Scientist: The target is a DNA-binding protein from an unclassified Cryobacterium: MRTYNGPRALTPAEVAEKTGFAAQTLANWRGLGKGPAFYKVGRLVRYDEVILDAWIAELRGGPTPKPHKNPTTPHN

The starting antibody Fv, numbered sequentially along each chain, is: VH: EVQLVESGGGLVQPGGSLRLSCAASGFDLELQYIHWVRQAPGKGLEWVAATLAKLGDTTYADSVKGRFTISADTSKNTAYLQMNSLRAEDTAVYYCARAPPLFNNLLAYWGQGTLVTVSS VL: DIQMTQSPSSLSASVGDRVTITCRASQSINDDLAWYQQKPGKAPKLLIYSASTLQSGVPSRFSGSRSGTDFTLTISSLQPEDFATYYCQQYNSGTTFGQGTKVEIK

Colleague: All structures and binding changes here are computational predictions, not measurements.

Scientist: Would I regret ordering VH Lys54 to Arg with VH Asn104 to Leu?

Colleague: No, predicted binding improves, and this becomes the parent. Arg54 keeps lysine's salt bridge to target Asp48 and its packing against Val50 and Ile51. Leu104 retains the backbone hydrogen bond with target Gly33, trading a side-chain hydrogen bond for packing. The pose shifts too, and neither mutation can be credited alone.

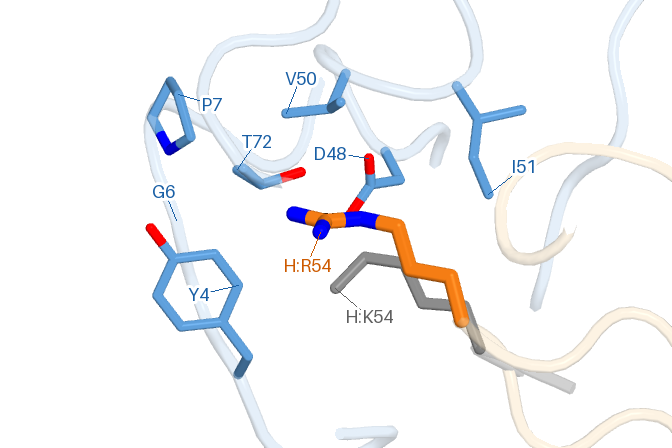
VH Lys54 to Arg, old side chain gray and new orange, with target residues including Asp48, Val50 and Ile51 in blue. Dashes in these pictures mark polar contacts in a single prediction; the text goes by what most predictions agree on, which may be fewer bonds.

Scientist: Does binding get worse or better with VH Leu31 to Tyr and VH Pro101 to Arg?

Colleague: Much worse, the predictions say. In the parent, Leu31 rests against target Val50, Ile51 and Ala54, and Pro101 against Glu58 and Leu59. Larger side chains may crowd this helical surface, but the design has no reliable pose to check.

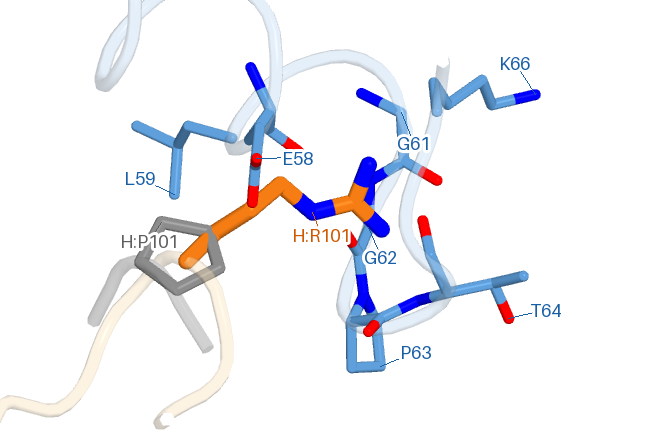
VH Pro101 to Arg, overlaid on the parent's pose, near target Glu58 and Leu59.

Scientist: True or false: with VH Leu52 to Ile and VH Leu102 to Ala, it binds less well than the parent.

Colleague: True, predicted binding falls. Ile52 still meets target Ile51, but Ala102 loses leucine's packing against target Leu59 and only grazes its surroundings. Alanine is probably too short to reach.

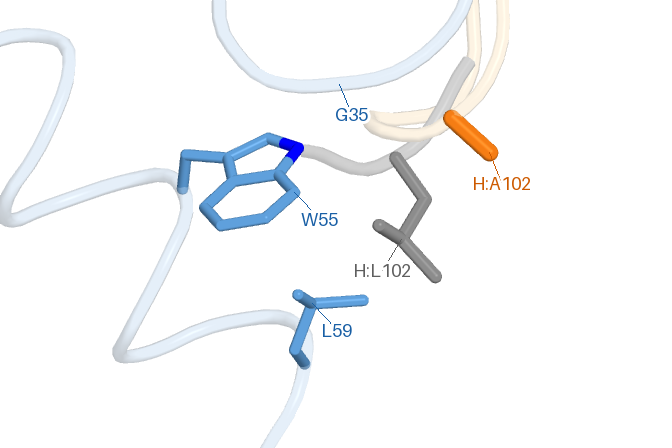
VH Leu102 to Ala, beside target Gly35, Trp55 and Leu59.

Scientist: Is combining VH Leu31 to Ile, Leu52 to Phe and Arg98 to Gln favourable?

Colleague: No, it is predicted to be strongly unfavourable. Glutamine lacks the charge for Arg98's salt bridge to target Glu58, and both replaced leucines contact target Ile51. Disturbing both sites could explain it, though no dependable pose emerges.

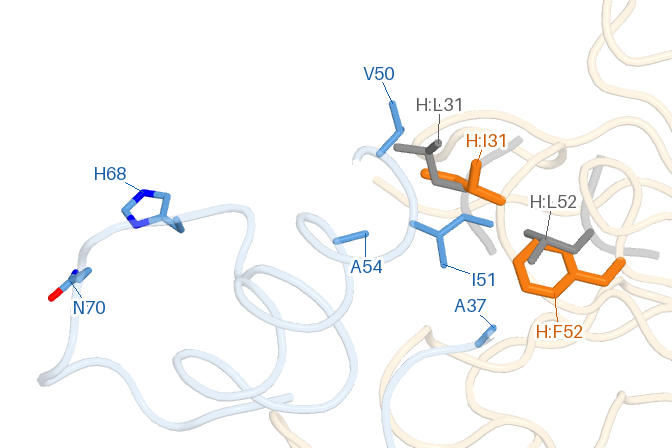
VH Leu31 to Ile and Leu52 to Phe, near target Ala37, Val50, Ile51 and Ala54.

Scientist: Would I regret VH Gln32 to Trp with VH Leu102 to Met?

Colleague: No, computed binding improves greatly, making this the parent. Trp32 exchanges a hydrogen bond to target Glu58 for packing across Ala54, Trp55 and Glu58. Met102 keeps target Leu59, adds Trp29, Gly35 and Trp55, and forms a backbone hydrogen bond with Gly35. The broad ring and flexible methionine plausibly bury more nonpolar surface together.

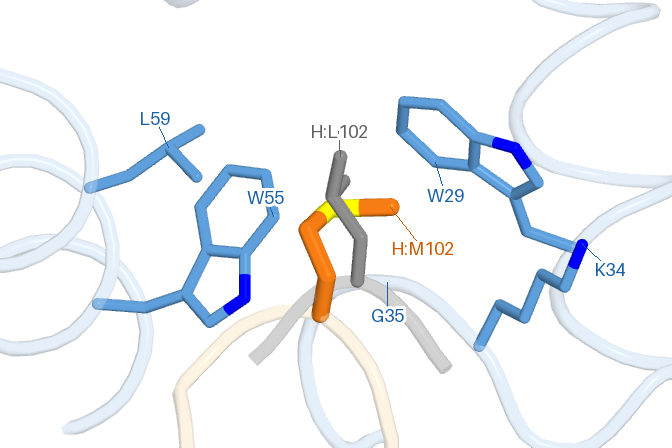
VH Leu102 to Met, among target Trp29, Gly35, Trp55 and Leu59.

Scientist: Is binding worse or better with VH Arg54 to Pro and VH Arg98 to Trp?

Colleague: Far worse, by prediction. The parent's arginines pair with target Asp48 and Glu58 respectively, and neither replacement is charged. Losing both salt bridges is a likely cause, but the pose is too uncertain to read.

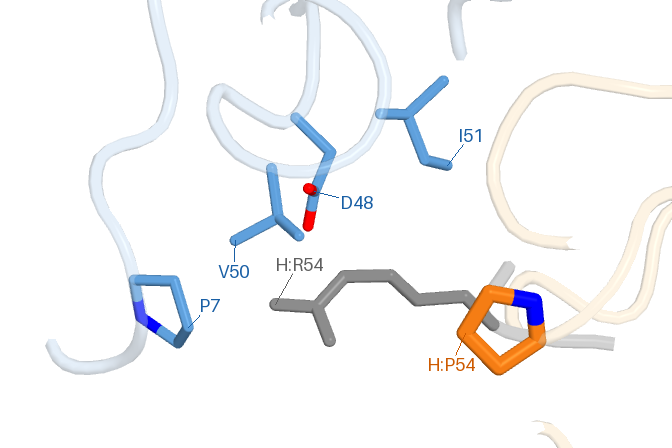
VH Arg54 to Pro, overlaid on the parent's pose, near target Pro7, Asp48, Val50 and Ile51.

Scientist: True or false: VH Leu31 to Trp with VH Leu55 to Tyr weakens binding.

Colleague: True, and the predicted loss is large. Trp31 touches the same residues as leucine. Tyr55 keeps target Tyr39 and Ile51, adds packing with Ala37, Phe38 and Asp48, and hydrogen-bonds to the Ala37 and Asp48 backbones. However, the pose shifts and VH Trp32 loses target Trp55, so the added bulk may unseat existing packing.

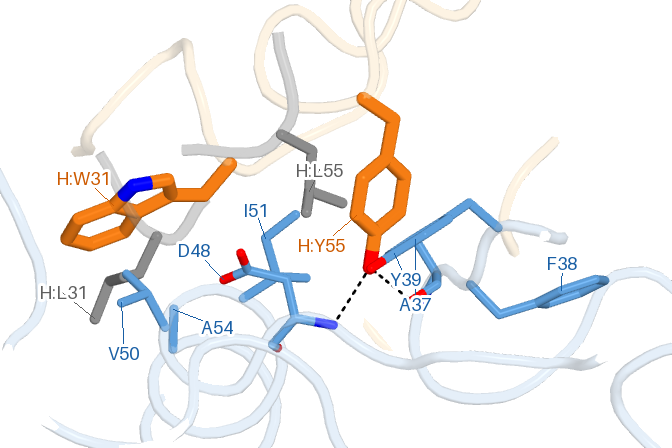
VH Leu55 to Tyr and Leu31 to Trp, with target Ala37, Tyr39, Asp48, Ile51 and Ala54.

Scientist: Are VH Ala99 to Asn, VH Pro101 to Val and VL Asn92 to Arg favourable together?

Colleague: Yes, favourable in the predictions, and all three carry forward. Val101 preserves proline's backbone hydrogen bond to target Trp55 and its packing with Trp55, Glu58 and Leu59. The other two positions make no lasting target contact before or after. VH Leu104 gains target Ala37 as the pose adjusts, but the contacts don't clearly explain the improvement.

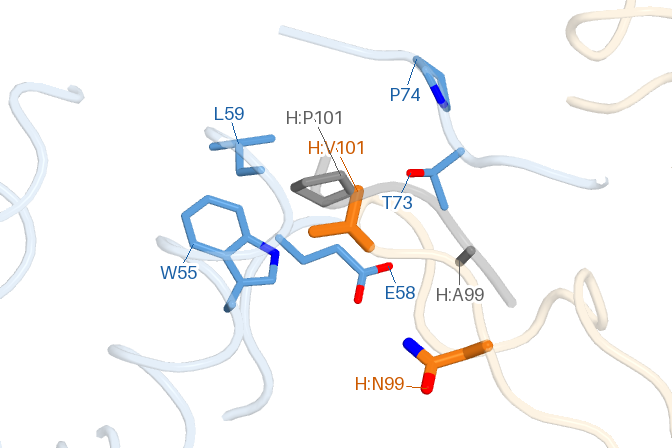
VH Pro101 to Val and Ala99 to Asn, with target Trp55, Glu58 and Leu59.

Scientist: Would I regret ordering VH Leu55 to Tyr with VL Tyr49 to Leu?

Colleague: Not really; predicted binding is about unchanged, and the parent stays. Tyr55 again adds packing and hydrogen bonds around target Ala37 and Asp48, while neither residue at VL 49 steadily touches the target. Extra contacts need not help. This also hints that VH Trp31 drives the earlier loss, although the backgrounds differ.

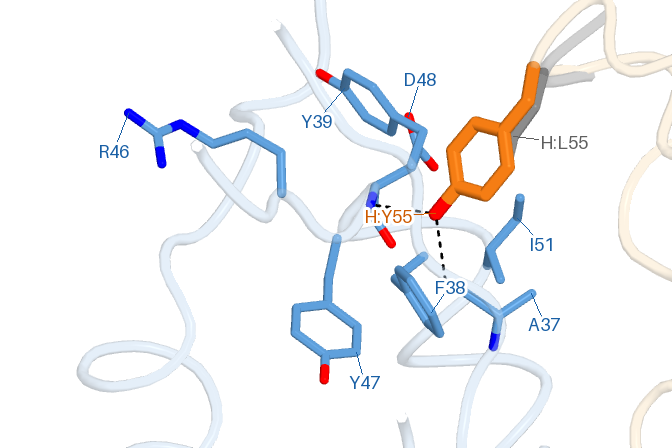
VH Leu55 to Tyr, beside target Ala37, Phe38, Tyr39, Asp48 and Ile51.

Scientist: Worse or better with VH Arg54 to Leu, Pro100 to Trp and Tyr109 to His?

Colleague: Worse is the prediction. Leu54 keeps only target Ile51, giving up the Asp48 salt bridge and contact with Pro7 and Val50. Trp100 newly reaches target Pro63, and His109, like tyrosine, just brushes Glu58. The added packing apparently cannot replace the arginine.

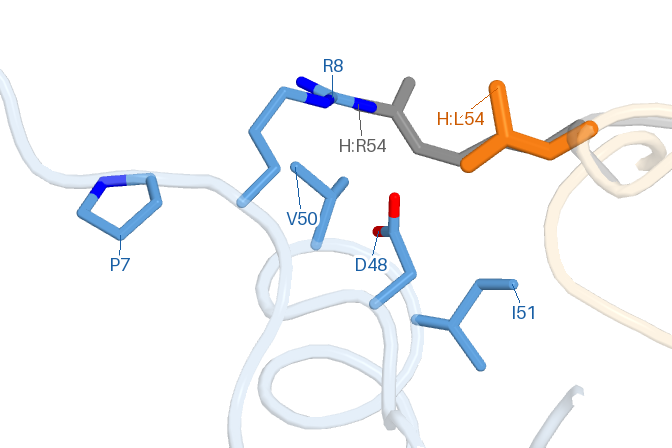
VH Arg54 to Leu, near target Pro7, Asp48, Val50 and Ile51.

Scientist: True or false: with VH Leu31 to Val and VH Leu52 to Tyr, binding falls below the parent's.

Colleague: True, modelled binding is weaker. The shorter Val31 loses target Val50, while Tyr52 keeps target Ile51 and adds Ala37. VH Trp32 also slips off target Trp55. Leucine's reach at VH 31 may help seat that loop.

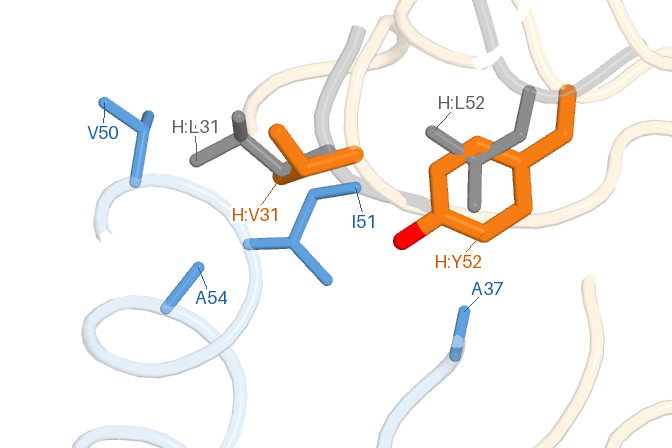
VH Leu31 to Val and Leu52 to Tyr, with target Ala37, Val50, Ile51 and Ala54.

Scientist: Is VH Val101 to His with VH Met102 to Asn a favourable change?

Colleague: No, it is computed to be unfavourable. His101 keeps the backbone hydrogen bond to target Trp55 but no longer packs there. Asn102 loses target Trp29, Leu59 and the Gly35 hydrogen bond. Polar side chains seem poorly matched to this hydrophobic patch.

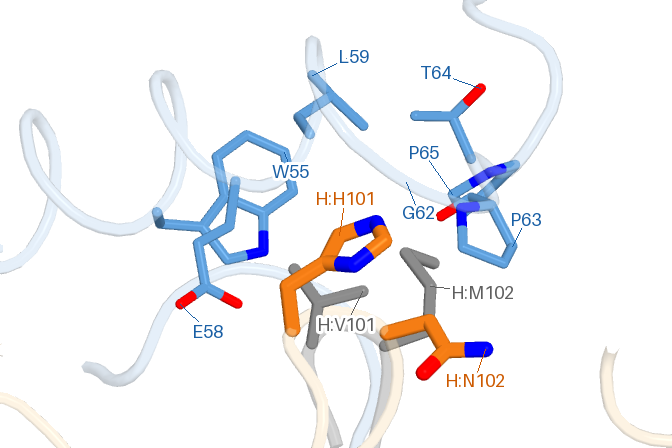
VH Val101 to His and Met102 to Asn, near target Trp55, Glu58 and Leu59.

Scientist: Would I regret VH Val101 to Arg with VH Leu104 to Lys?

Colleague: Probably; predicted binding gets worse. Arg101 adds hydrogen bonds to target Thr64 and the Trp55 and Glu58 backbones. Yet both it and VH Met102 lose target Leu59, VH Trp32 loses Trp55, and Lys104 stops packing against Gly33 and Ala37. The lost nonpolar contact may outweigh the new bonds.

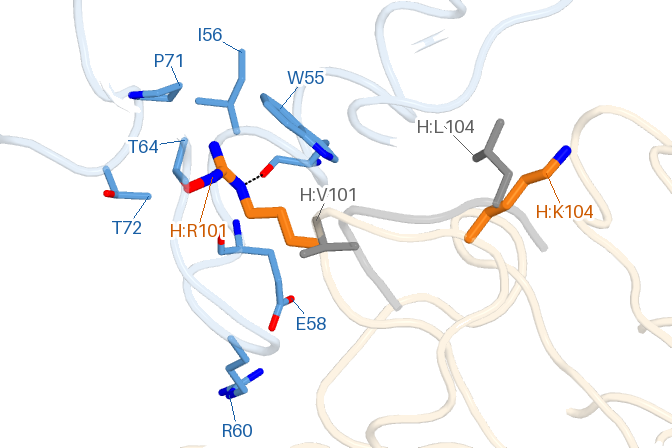
VH Val101 to Arg and Leu104 to Lys, with target Trp55, Glu58 and Thr64.

Scientist: Does binding get worse or better with VH Leu31 to Met, Arg54 to Trp and Leu104 to Met?

Colleague: It is expected to get much worse. Met31 keeps leucine's partners, Met104 swaps target Ala37 for Phe38, and Trp54 loses target Pro7 and offers Asp48 a hydrogen bond instead of a salt bridge. The missing charge is a suspect, but may not explain so large a drop.

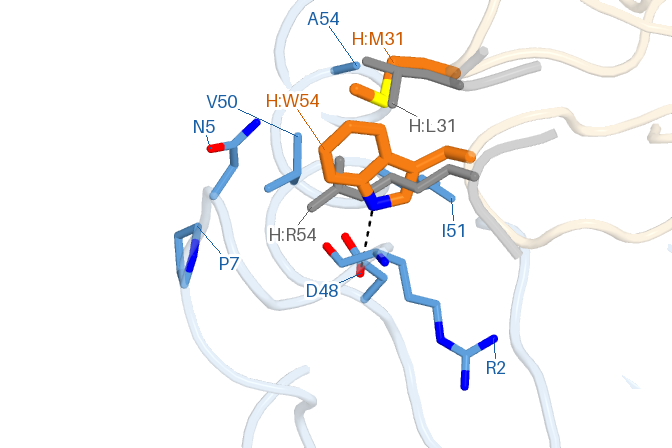
VH Arg54 to Trp and Leu31 to Met, near target Pro7, Asp48, Val50, Ile51 and Ala54.

Scientist: True or false: VH Arg54 to Phe with VH Pro100 to Phe binds less well than the parent.

Colleague: True, according to the predictions. Phe54 still lies against target Asp48, Val50 and Ile51, but loses Pro7 and the salt bridge. Phe100, like proline, makes no stable contact, which again points toward arginine's charge and reach.

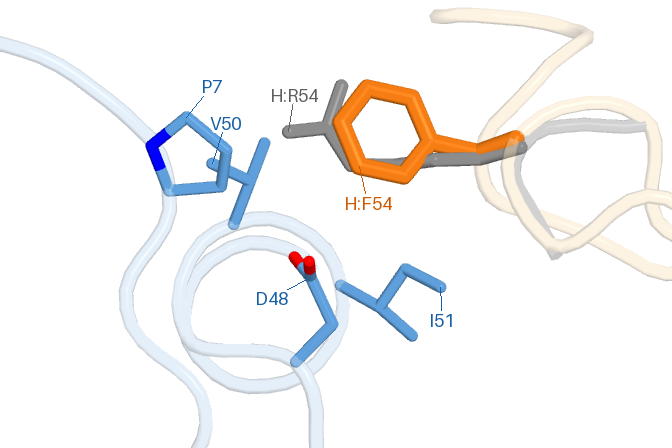
VH Arg54 to Phe, beside target Pro7, Asp48, Val50 and Ile51.

Scientist: Which design is best overall?

Colleague: The one carrying VH Trp32, Arg54, Asn99, Val101, Met102 and Leu104 with VL Arg92. It has a confidently modelled interface and is predicted to bind far better than the start: VH: EVQLVESGGGLVQPGGSLRLSCAASGFDLELWYIHWVRQAPGKGLEWVAATLARLGDTTYADSVKGRFTISADTSKNTAYLQMNSLRAEDTAVYYCARNPVMFLNLLAYWGQGTLVTVSS VL: DIQMTQSPSSLSASVGDRVTITCRASQSINDDLAWYQQKPGKAPKLLIYSASTLQSGVPSRFSGSRSGTDFTLTISSLQPEDFATYYCQQYRSGTTFGQGTKVEIK

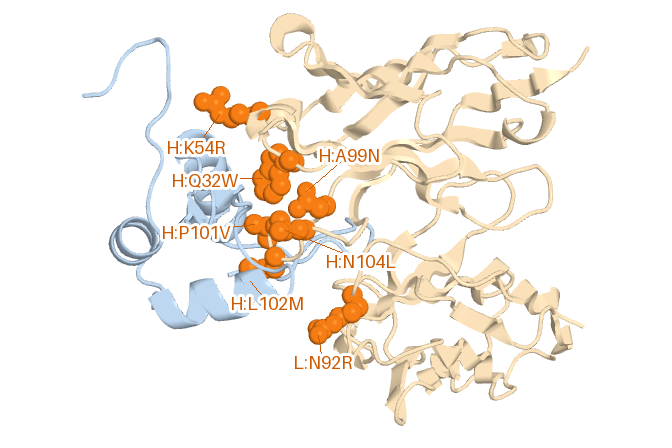
The whole final complex, target pale blue and binder pale orange, with mutated side chains as orange spheres.

Scientist: What does this target want from a binder?

Colleague: The predictions favour a hydrophobic VH surface with two salt bridges, from Arg54 to target Asp48 and from Arg98 to target Glu58. VH leucines 31, 52 and 55 surround target Ile51, with tyrosine apparently tolerated at 55. Aromatic VH Trp32 and compact Val101 cover target Trp55, while the long, nonpolar Met102 reaches Trp29 and Leu59. VH Phe103 and Leu104 lie along the target's Gly33 to Ala37 loop, which also hydrogen-bonds to the backbone at VH 102 and 104.

Since the mutations come in groups, individual roles are inferred. Still, the predictions argue against removing either arginine, resizing VH Leu31, shortening VH 102, or putting polar side chains at VH 101, 102 and 104, even when they add hydrogen bonds.